# A nanobody against an acetolactate synthase small subunit-like ACT domain

The target was the acetolactate synthase small subunit-like ACT domain-containing protein of Garciella nitratireducens.

Target sequence: MEKKLLALVNNEPEVLIRITELLRRKGIKIKNISMNQIENTNWASLTIVFFLENEHKMMNIYYSIKKMENVIQLEKIKNEEIQNQFQFLEKAIL

Starting nanobody, numbered sequentially rather than by an antibody scheme: QVQLQESGGGLVQAGGSLRLSCAASGSDDGISAMGWYRQAPGKLRELVAAILTSGETDYADSVKGRFTISRDNAKNTVYLQMNSLKAEDTAVYYCNAILLADLKLNQYWGQGTQVTVSS

This is the structural model for those sequences.
Amino acid sequence: MEKKLLALVNNEPEVLIRITELLRRKGIKIKNISMNQIENTNWASLTIVFFLENEHKMMNIYYSIKKMENVIQLEKIKNEEIQNQFQFLEKAIL
Amino acid sequence: QVQLQESGGGLVQAGGSLRLSCAASGSDDGISAMGWYRQAPGKLRELVAAILTSGETDYADSVKGRFTISRDNAKNTVYLQMNSLKAEDTAVYYCNAILLADLKLNQYWGQGTQVTVSS
């Protein structure tokens, strides 16, 4: 299953090394990785698209990336809307 | 969407000081970074200073030691304290904000405020 992450990172080559090393160690296949400097800053956007057979690994990978030294911010995983919709429907059962 | 409102520009003598302000509105998810770029006539836009929500900063070499960027997260407002101003600081100063949403880096820009340094 294809997964996509977006991060704000330090604009250092080491961030690509650390990300790809993590994915290699976990046996994860990369579809796309793209790093783009934010105009004239020492920061960059980093997009990572990868394949994940085992959904249980997603949160481990997410937090492993989030805590890396060169990763400033990782966009949060969007899963709250489904649970909020279920909460609204739960009232109809009662 | 984010809307940015700059203020504080004007005319000042060389060696003087100005303080720019930029207030952000309409940001529900939180802004990752805010900052200032400037553009003089016939020149490319360049970074002046930027600040993350963490407080980490990035300055152009030409302004280090003279300019200080700060942020009030409660007001979603960024400030640029500009000291020891020089004629080469004359430019339109644009506020910039960055937000990570929908798997995109989204950038927002203010209308700009003129800073003119006379000798």
């Amino acid at each position: 299953m294809e997964k996509k992450l977006l991060a704000l990172v330090n604009n250092e080559p080491e961030v690509l090394i650390r990300i790809t090393e993590l994915l290699r160690r976990k046996g994860i296949k990369i579809k796309n990785i793209s790093m783009n400097q934010i105009e004239n800053t020492n920061w960059a956007s980093l997009t990572i698209v990868f394949f994940l057979e085992n959904e249980h690994k997603m949160m481990n990978i997410y937090y492993s990336i989030k805590k890396m030294e060169n990763v400033i911010q990782l966009e949060k995983i969007k899963n709250e809307e489904i649970q909020n919709q279920f909460q609204f429907l739960e009232k109809a059962i009662l | 969407q984010v809307q940015l409102q700059e203020s504080g520009g004007g005319l000042v003598q060389a060696g003087g000081s100005l303080r720019l302000s930029c207030a952000a509105s309409g940001s529900d998810d939180g802004i990752s970074a805010m900052g200032w770029y400037r553009q003089a006539p016939g020149k490319l836009r360049e970074l002046v200073a930027a600040i993350l929500t963490s407080g980490e900063t990035d300055y152009a070499d030409s302004v280090k030691g003279r300019f200080t960027i700060s942020r009030d997260n409660a007001k979603n407002t960024v400030y640029l304290q500009m000291n020891s101003l020089k004629a080469e600081d004359t430019a339109v100063y644009y506020c910039n904000a960055i937000l990570l949403a929908d798997l995109k880096l989204n950038q927002y820009w203010g209308q700009g405020t003129q800073v003119t340094v006379s000798s």

Every structure and outcome here was predicted by computation, and none was measured in the lab.

## CDR3 and the target's strands

The first variant was Leu100Ile/Ala101Leu, in the binder's CDR3. Leu100 lay against target Leu6, Ala7, Leu8 and Gln73, while Ala101 only grazed target Glu75. Predicted affinity was far lower, and the starting design remained the parent. The complex could not be modelled reliably, so the cause stayed unclear.

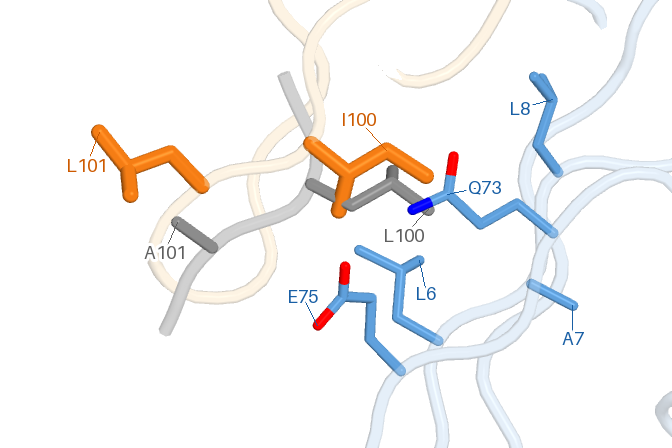
Leu100Ile/Ala101Leu near target Leu6, Leu8, Gln73 and Glu75, with old side chains gray, new ones orange and target residues blue. Each close-up shows one of several predicted models, with close polar atoms joined by dashes; some don't hold up in repeat predictions, and the text doesn't count them.

Leu100Ile/Asp102Gly paired the same change at 100 with replacement of Asp102, whose backbone hydrogen-bonded to target Glu75. This variant scored below the parent and was dropped. Its placement was again uncertain. Ile100 was common to both variants, but was never tested alone.

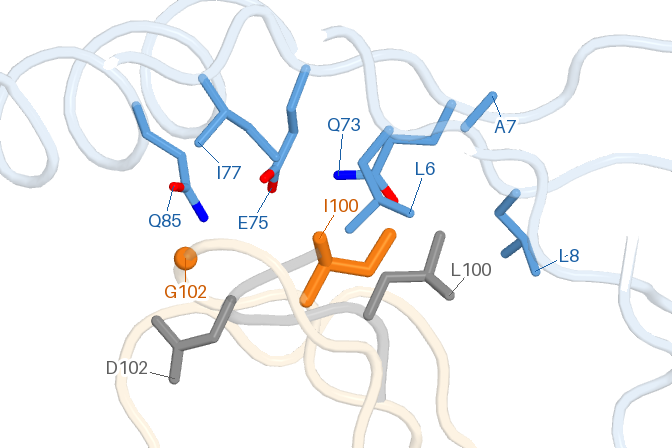
Leu100Ile/Asp102Gly near target Leu6, Leu8, Glu75 and Ile77.

## Around target Trp43

Ala33Ile/Lys104Thr altered two peripheral contacts: CDR1's Ala33 brushed target Trp43, and CDR3's Lys104 brushed target Leu6 and Glu75. The pair was computed to be favorable and became the parent. Ile33 reached target Leu8, Ile38 and Trp43, whereas Thr104 stayed marginal. Filling that hydrophobic patch may have helped, although the changes were not separated and several other contacts rearranged.

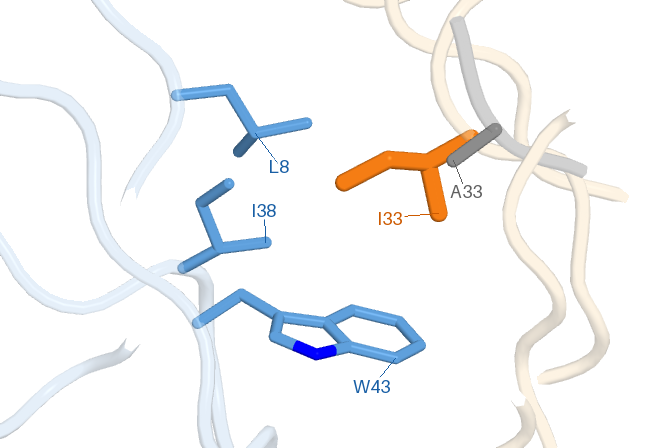
Ala33Ile beside target Leu8, Ile38 and Trp43.

Asp58Ala shortened a CDR2 residue that touched target Thr41, Asn42 and Trp43 and hydrogen-bonded to Asn42. The variant was expected to be a weaker binder and was set aside. Alanine retained only the Trp43 contact, and the salt bridge from framework Arg45 to target Glu39 also disappeared. Aspartate's polar grip probably helped hold this target loop against the binder.

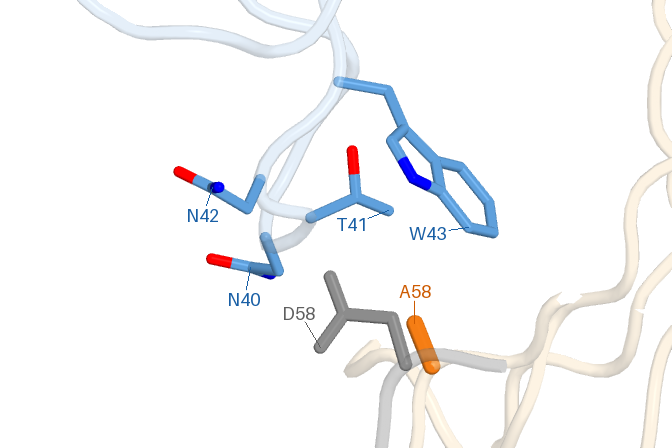
Asp58Ala beside target Thr41, Asn42 and Trp43.

Leu52Phe enlarged a CDR2 side chain resting on target Trp43 and Ile72. It was computed to be unfavorable, leaving the parent unchanged. Phenylalanine kept both partners, but the binder moved: Ile33 left target Ile38, and framework Tyr37 traded target Glu39 for Thr41 and Asn42. The ring seemed too bulky for the original arrangement.

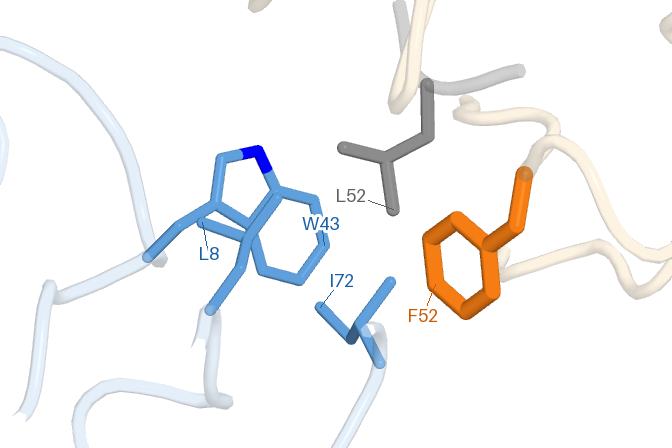
Leu52Phe beside target Leu8, Trp43 and Ile72.

## The CDR3 tip and CDR2

Leu103Ala trimmed a CDR3 residue that leaned on target Lys4 and made backbone hydrogen bonds to target Lys4 and Glu75. Predicted affinity was higher, and the variant became the parent. Ala103 kept its Lys4 interactions and added contact with target Lys76 and Ile77. The bonds from binder positions 102 and 103 to target Glu75 gave way, while Leu100's backbone bonded to target Gln73 and Asp102 to the backbone of target Lys78. The smaller side chain apparently let CDR3 settle into a better register.

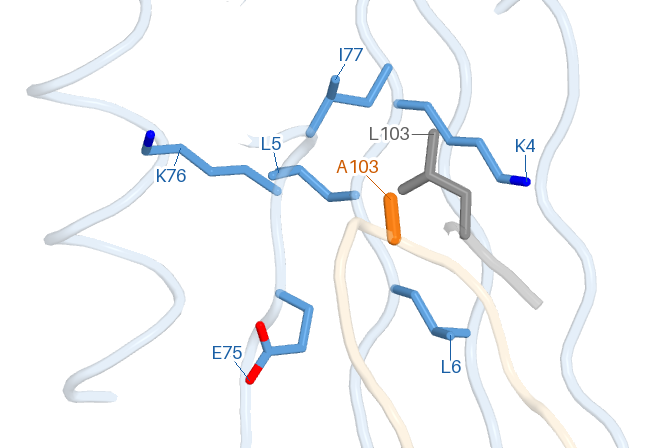
Leu103Ala near target Lys4, Glu75, Lys76 and Ile77.

Leu52Phe was then tried on this parent, where Leu52 still met target Trp43 and Ile72. It scored far below the parent and was discarded. The binder shifted again, with Ile33 losing target Ile38 and Tyr37 losing target Glu39. The repeat supported a size limit at position 52.

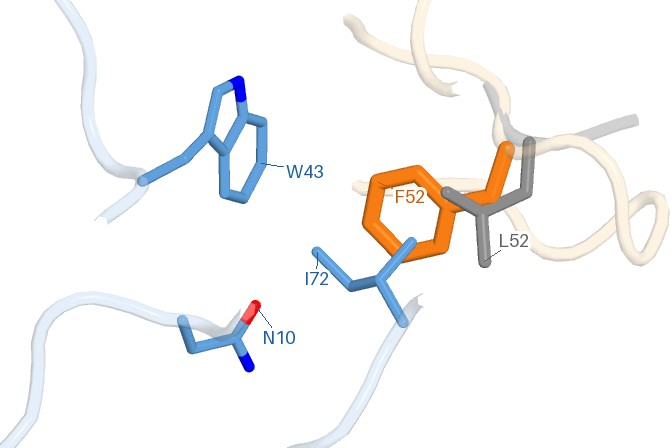
Leu52Phe near target Asn10, Trp43 and Ile72, with the old binder laid onto the new pose.

Asp102Val replaced the residue that now lay along target Lys78 and hydrogen-bonded to its backbone. The change was predicted to be severely damaging and was not kept. Valine touched target Glu81 instead, Leu100 lost its bond to target Gln73, and Ala103 left target Lys76. A side chain unable to hydrogen-bond probably could not secure the loop there.

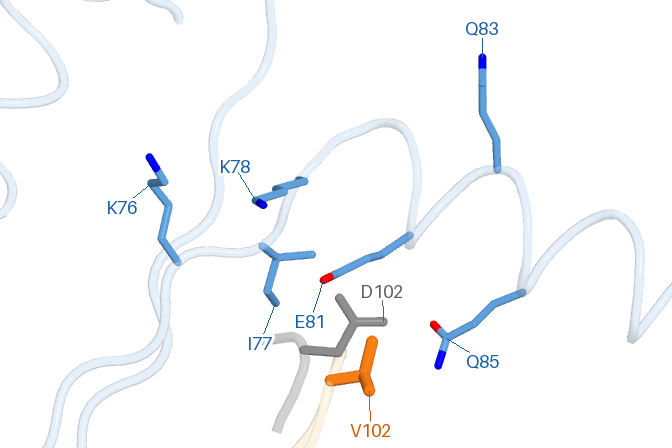
Asp102Val near target Lys76, Lys78 and Glu81.

## Along CDR3

Leu100Val shortened a residue that contacted target Leu6 and Leu8 and bonded through its backbone to target Gln73. It was predicted to be tolerated, with no clear gain, so the parent stayed. Valine preserved that bond and the Leu6 contact, exchanging target Leu8 for Gln73 and Glu75. A compact aliphatic side chain seemed sufficient, and branching near the backbone was therefore an unlikely sole explanation for the Ile100 results.

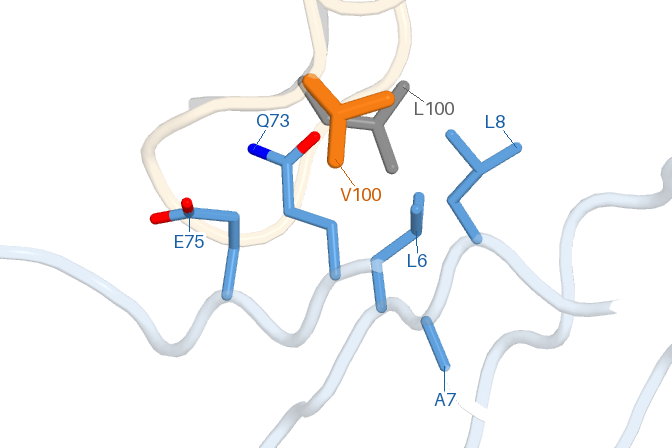
Leu100Val beside target Leu6, Leu8, Gln73 and Glu75.

Asp102Asn removed the charge from the binder's partner for target Lys78. Predicted affinity was essentially unchanged, and aspartate was retained. Asparagine made the same contact and the same hydrogen bond to the target backbone. Set beside valine, this suggested that hydrogen bonding mattered more than negative charge.

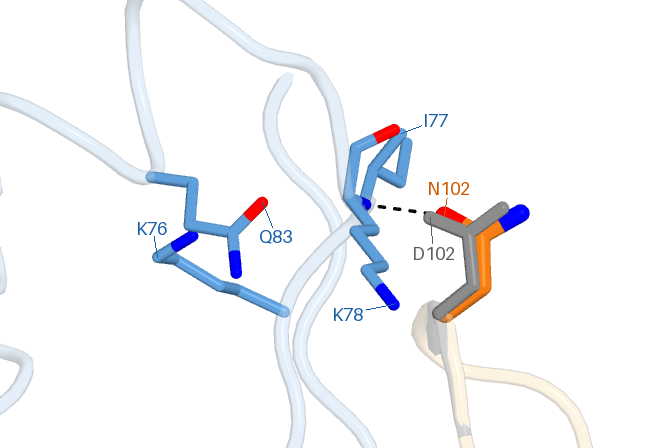
Asp102Asn beside target Lys76, Ile77 and Lys78.

Leu105Val altered a residue only loosely touching target Leu6, Ile38 and Ser45. The variant scored below the parent and went no further. Valine sat against target Leu6, and Asp102 gained a salt bridge to target Lys78 and a bond to target Glu75. However, the Leu100 bond to target Gln73 and the Asp102 bond to the target's Lys78 backbone were lost. Leucine may have supported the loop's register despite its light contact.

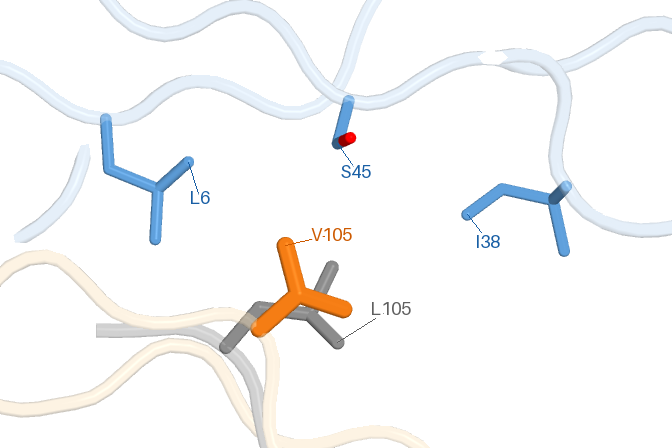
Leu105Val beside target Leu6, Ile38 and Ser45.

Ile98Val trimmed a side chain that met target Ile38. It scored about level with the parent and was not adopted. Valine had no persistent target contact, so this interaction appeared dispensable.

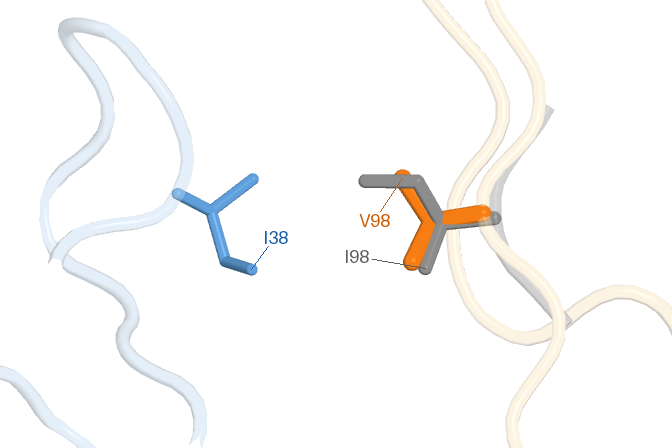
Ile98Val near target Ile38.

## The Trp43 patch and the neighboring strands

Asp58His/Leu105Ile changed both the CDR2 residue gripping target Thr41, Asn42 and Trp43 and the CDR3 residue skimming target Leu6, Ile38 and Ser45. The pair was computed to be unfavorable and was dropped. Ile105 engaged target Leu6, Leu8 and Ser45, but His58 held only target Trp43, and the binder moved, separating Tyr37 from target Glu39. Losing the bond to target Asn42 echoed Asp58Ala, though either change could have contributed.

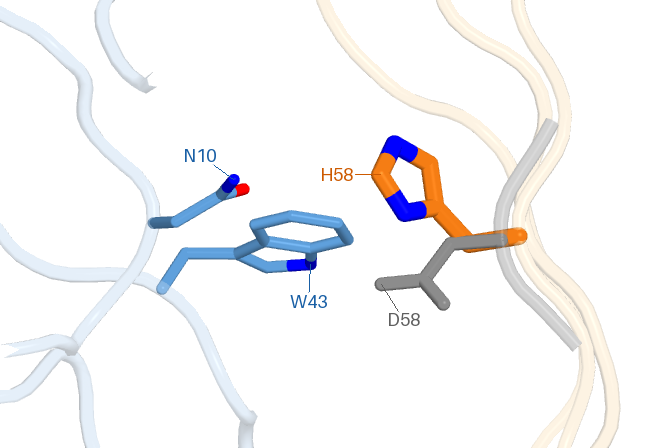
Asp58His near target Asn10 and Trp43, with the old binder laid onto the new pose.

Ile33Phe put a ring where isoleucine nestled among target Leu8, Ile38 and Trp43. This variant was expected to be a much weaker binder, and the parent stood. Phenylalanine exchanged target Leu8 for Thr41 as the binder shifted, and CDR2's Ala50 and Glu56 lost their respective contact and hydrogen bond with target Trp43. The patch probably lacked room for an aromatic side chain.

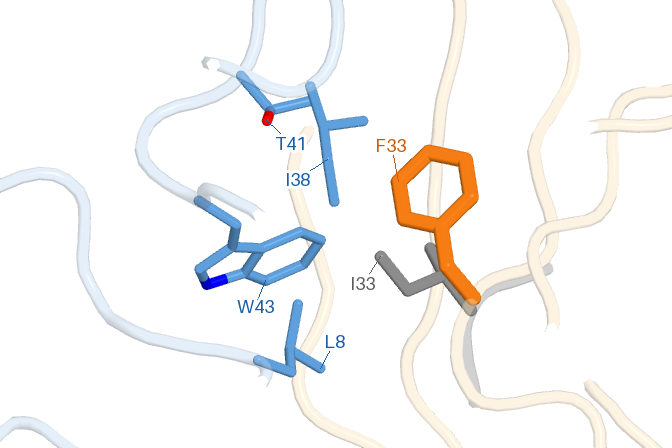
Ile33Phe among target Leu8, Ile38, Thr41 and Trp43.

Leu100Ser/Ala103Glu made two CDR3 positions polar. Leu100 had covered target Leu6 and Leu8, and Ala103 had fitted against target Lys4, Lys76 and Ile77. Predicted affinity was much lower, so neither change was kept. In a shifted complex, Ser100 hydrogen-bonded to target Glu75, while Glu103 touched only target Ile77 and formed no salt bridge with the nearby lysines. Lost hydrophobic contact, crowding at 103, or both could have been responsible.

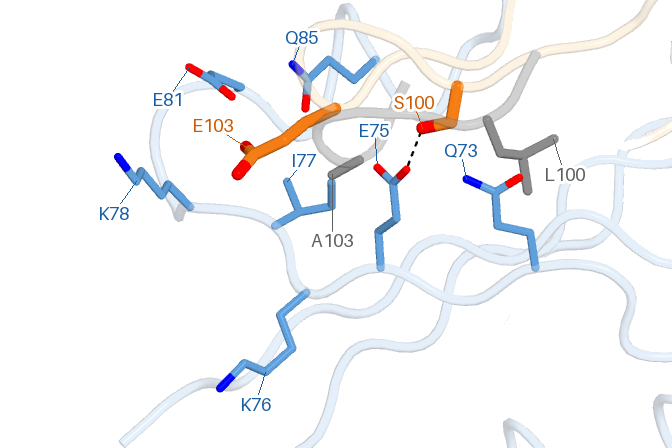
Leu100Ser/Ala103Glu near target Glu75, Lys76 and Ile77, with the old binder laid onto the new pose.

Leu100Tyr/Asp102Gly replaced the residues hydrogen-bonded to target Gln73 and Lys78, respectively. The combination was predicted to be strongly damaging and was not carried forward. Tyr100 touched target Leu6, Gln73 and Glu75 without the backbone bond, and Gly102 only grazed target Ile77 and Glu81. Ala103 also lost its packing against target Lys4 and Lys76. CDR3 appeared to have loosened, but the effect could not be assigned to one change.

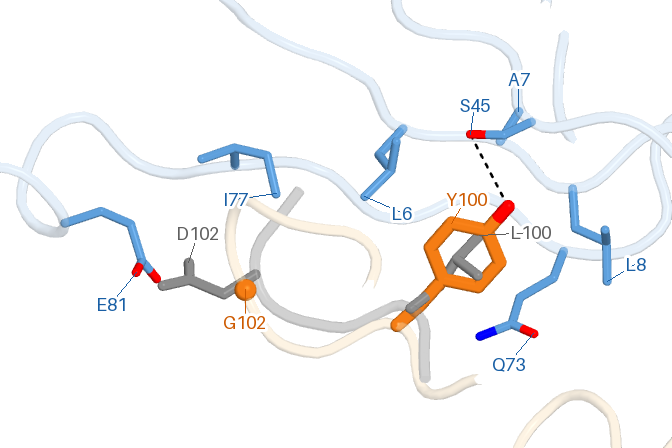
Leu100Tyr/Asp102Gly near target Leu6, Gln73, Ile77 and Glu81.

## The whole interface

The best design was Ala33Ile/Leu103Ala/Lys104Thr. Its interface was modelled with confidence, and its predicted affinity was far higher than that of the starting nanobody.

Final sequence: QVQLQESGGGLVQAGGSLRLSCAASGSDDGISIMGWYRQAPGKLRELVAAILTSGETDYADSVKGRFTISRDNAKNTVYLQMNSLKAEDTAVYYCNAILLADATLNQYWGQGTQVTVSS

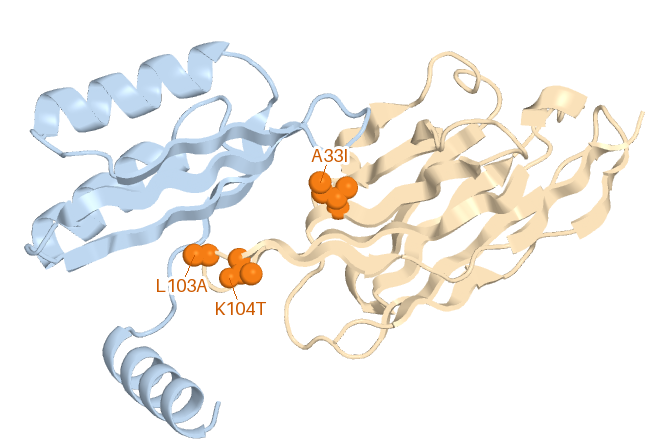
The final complex, with the target pale blue, the binder pale orange and the changed side chains as orange spheres.

Around target Leu8, Ile38, Trp43 and Ile72, the predictions favored medium aliphatic side chains: isoleucine at binder position 33, which arrived together with Thr104, and leucine at 52. On the target loop from Glu39 to Asn42, they favored Asp58 bonding to Asn42. Binder Tyr37 and Arg45 held target Glu39, Leu47 held target Asn40 and Thr41, and Ser32 and Glu56 bonded to target Gln73 and Trp43, although none of these was varied.

In CDR3, the predictions favored leucine or valine at 100 against target Leu6, aspartate or asparagine at 102 for the backbone of target Lys78, a small alanine at 103 beside target Lys4, Lys76 and Ile77, and leucine at 105. Position 98 accepted either isoleucine or valine.

The predictions argued against phenylalanine at 33 or 52, valine at 102 or 105, and removing the hydrogen-bonding side chain at 58. Isoleucine, serine and tyrosine at 100 were also suspect, though each was seen only alongside another change. Overall, the models favored side chains that fitted without displacing the binder and that preserved its hydrogen bonds to the target.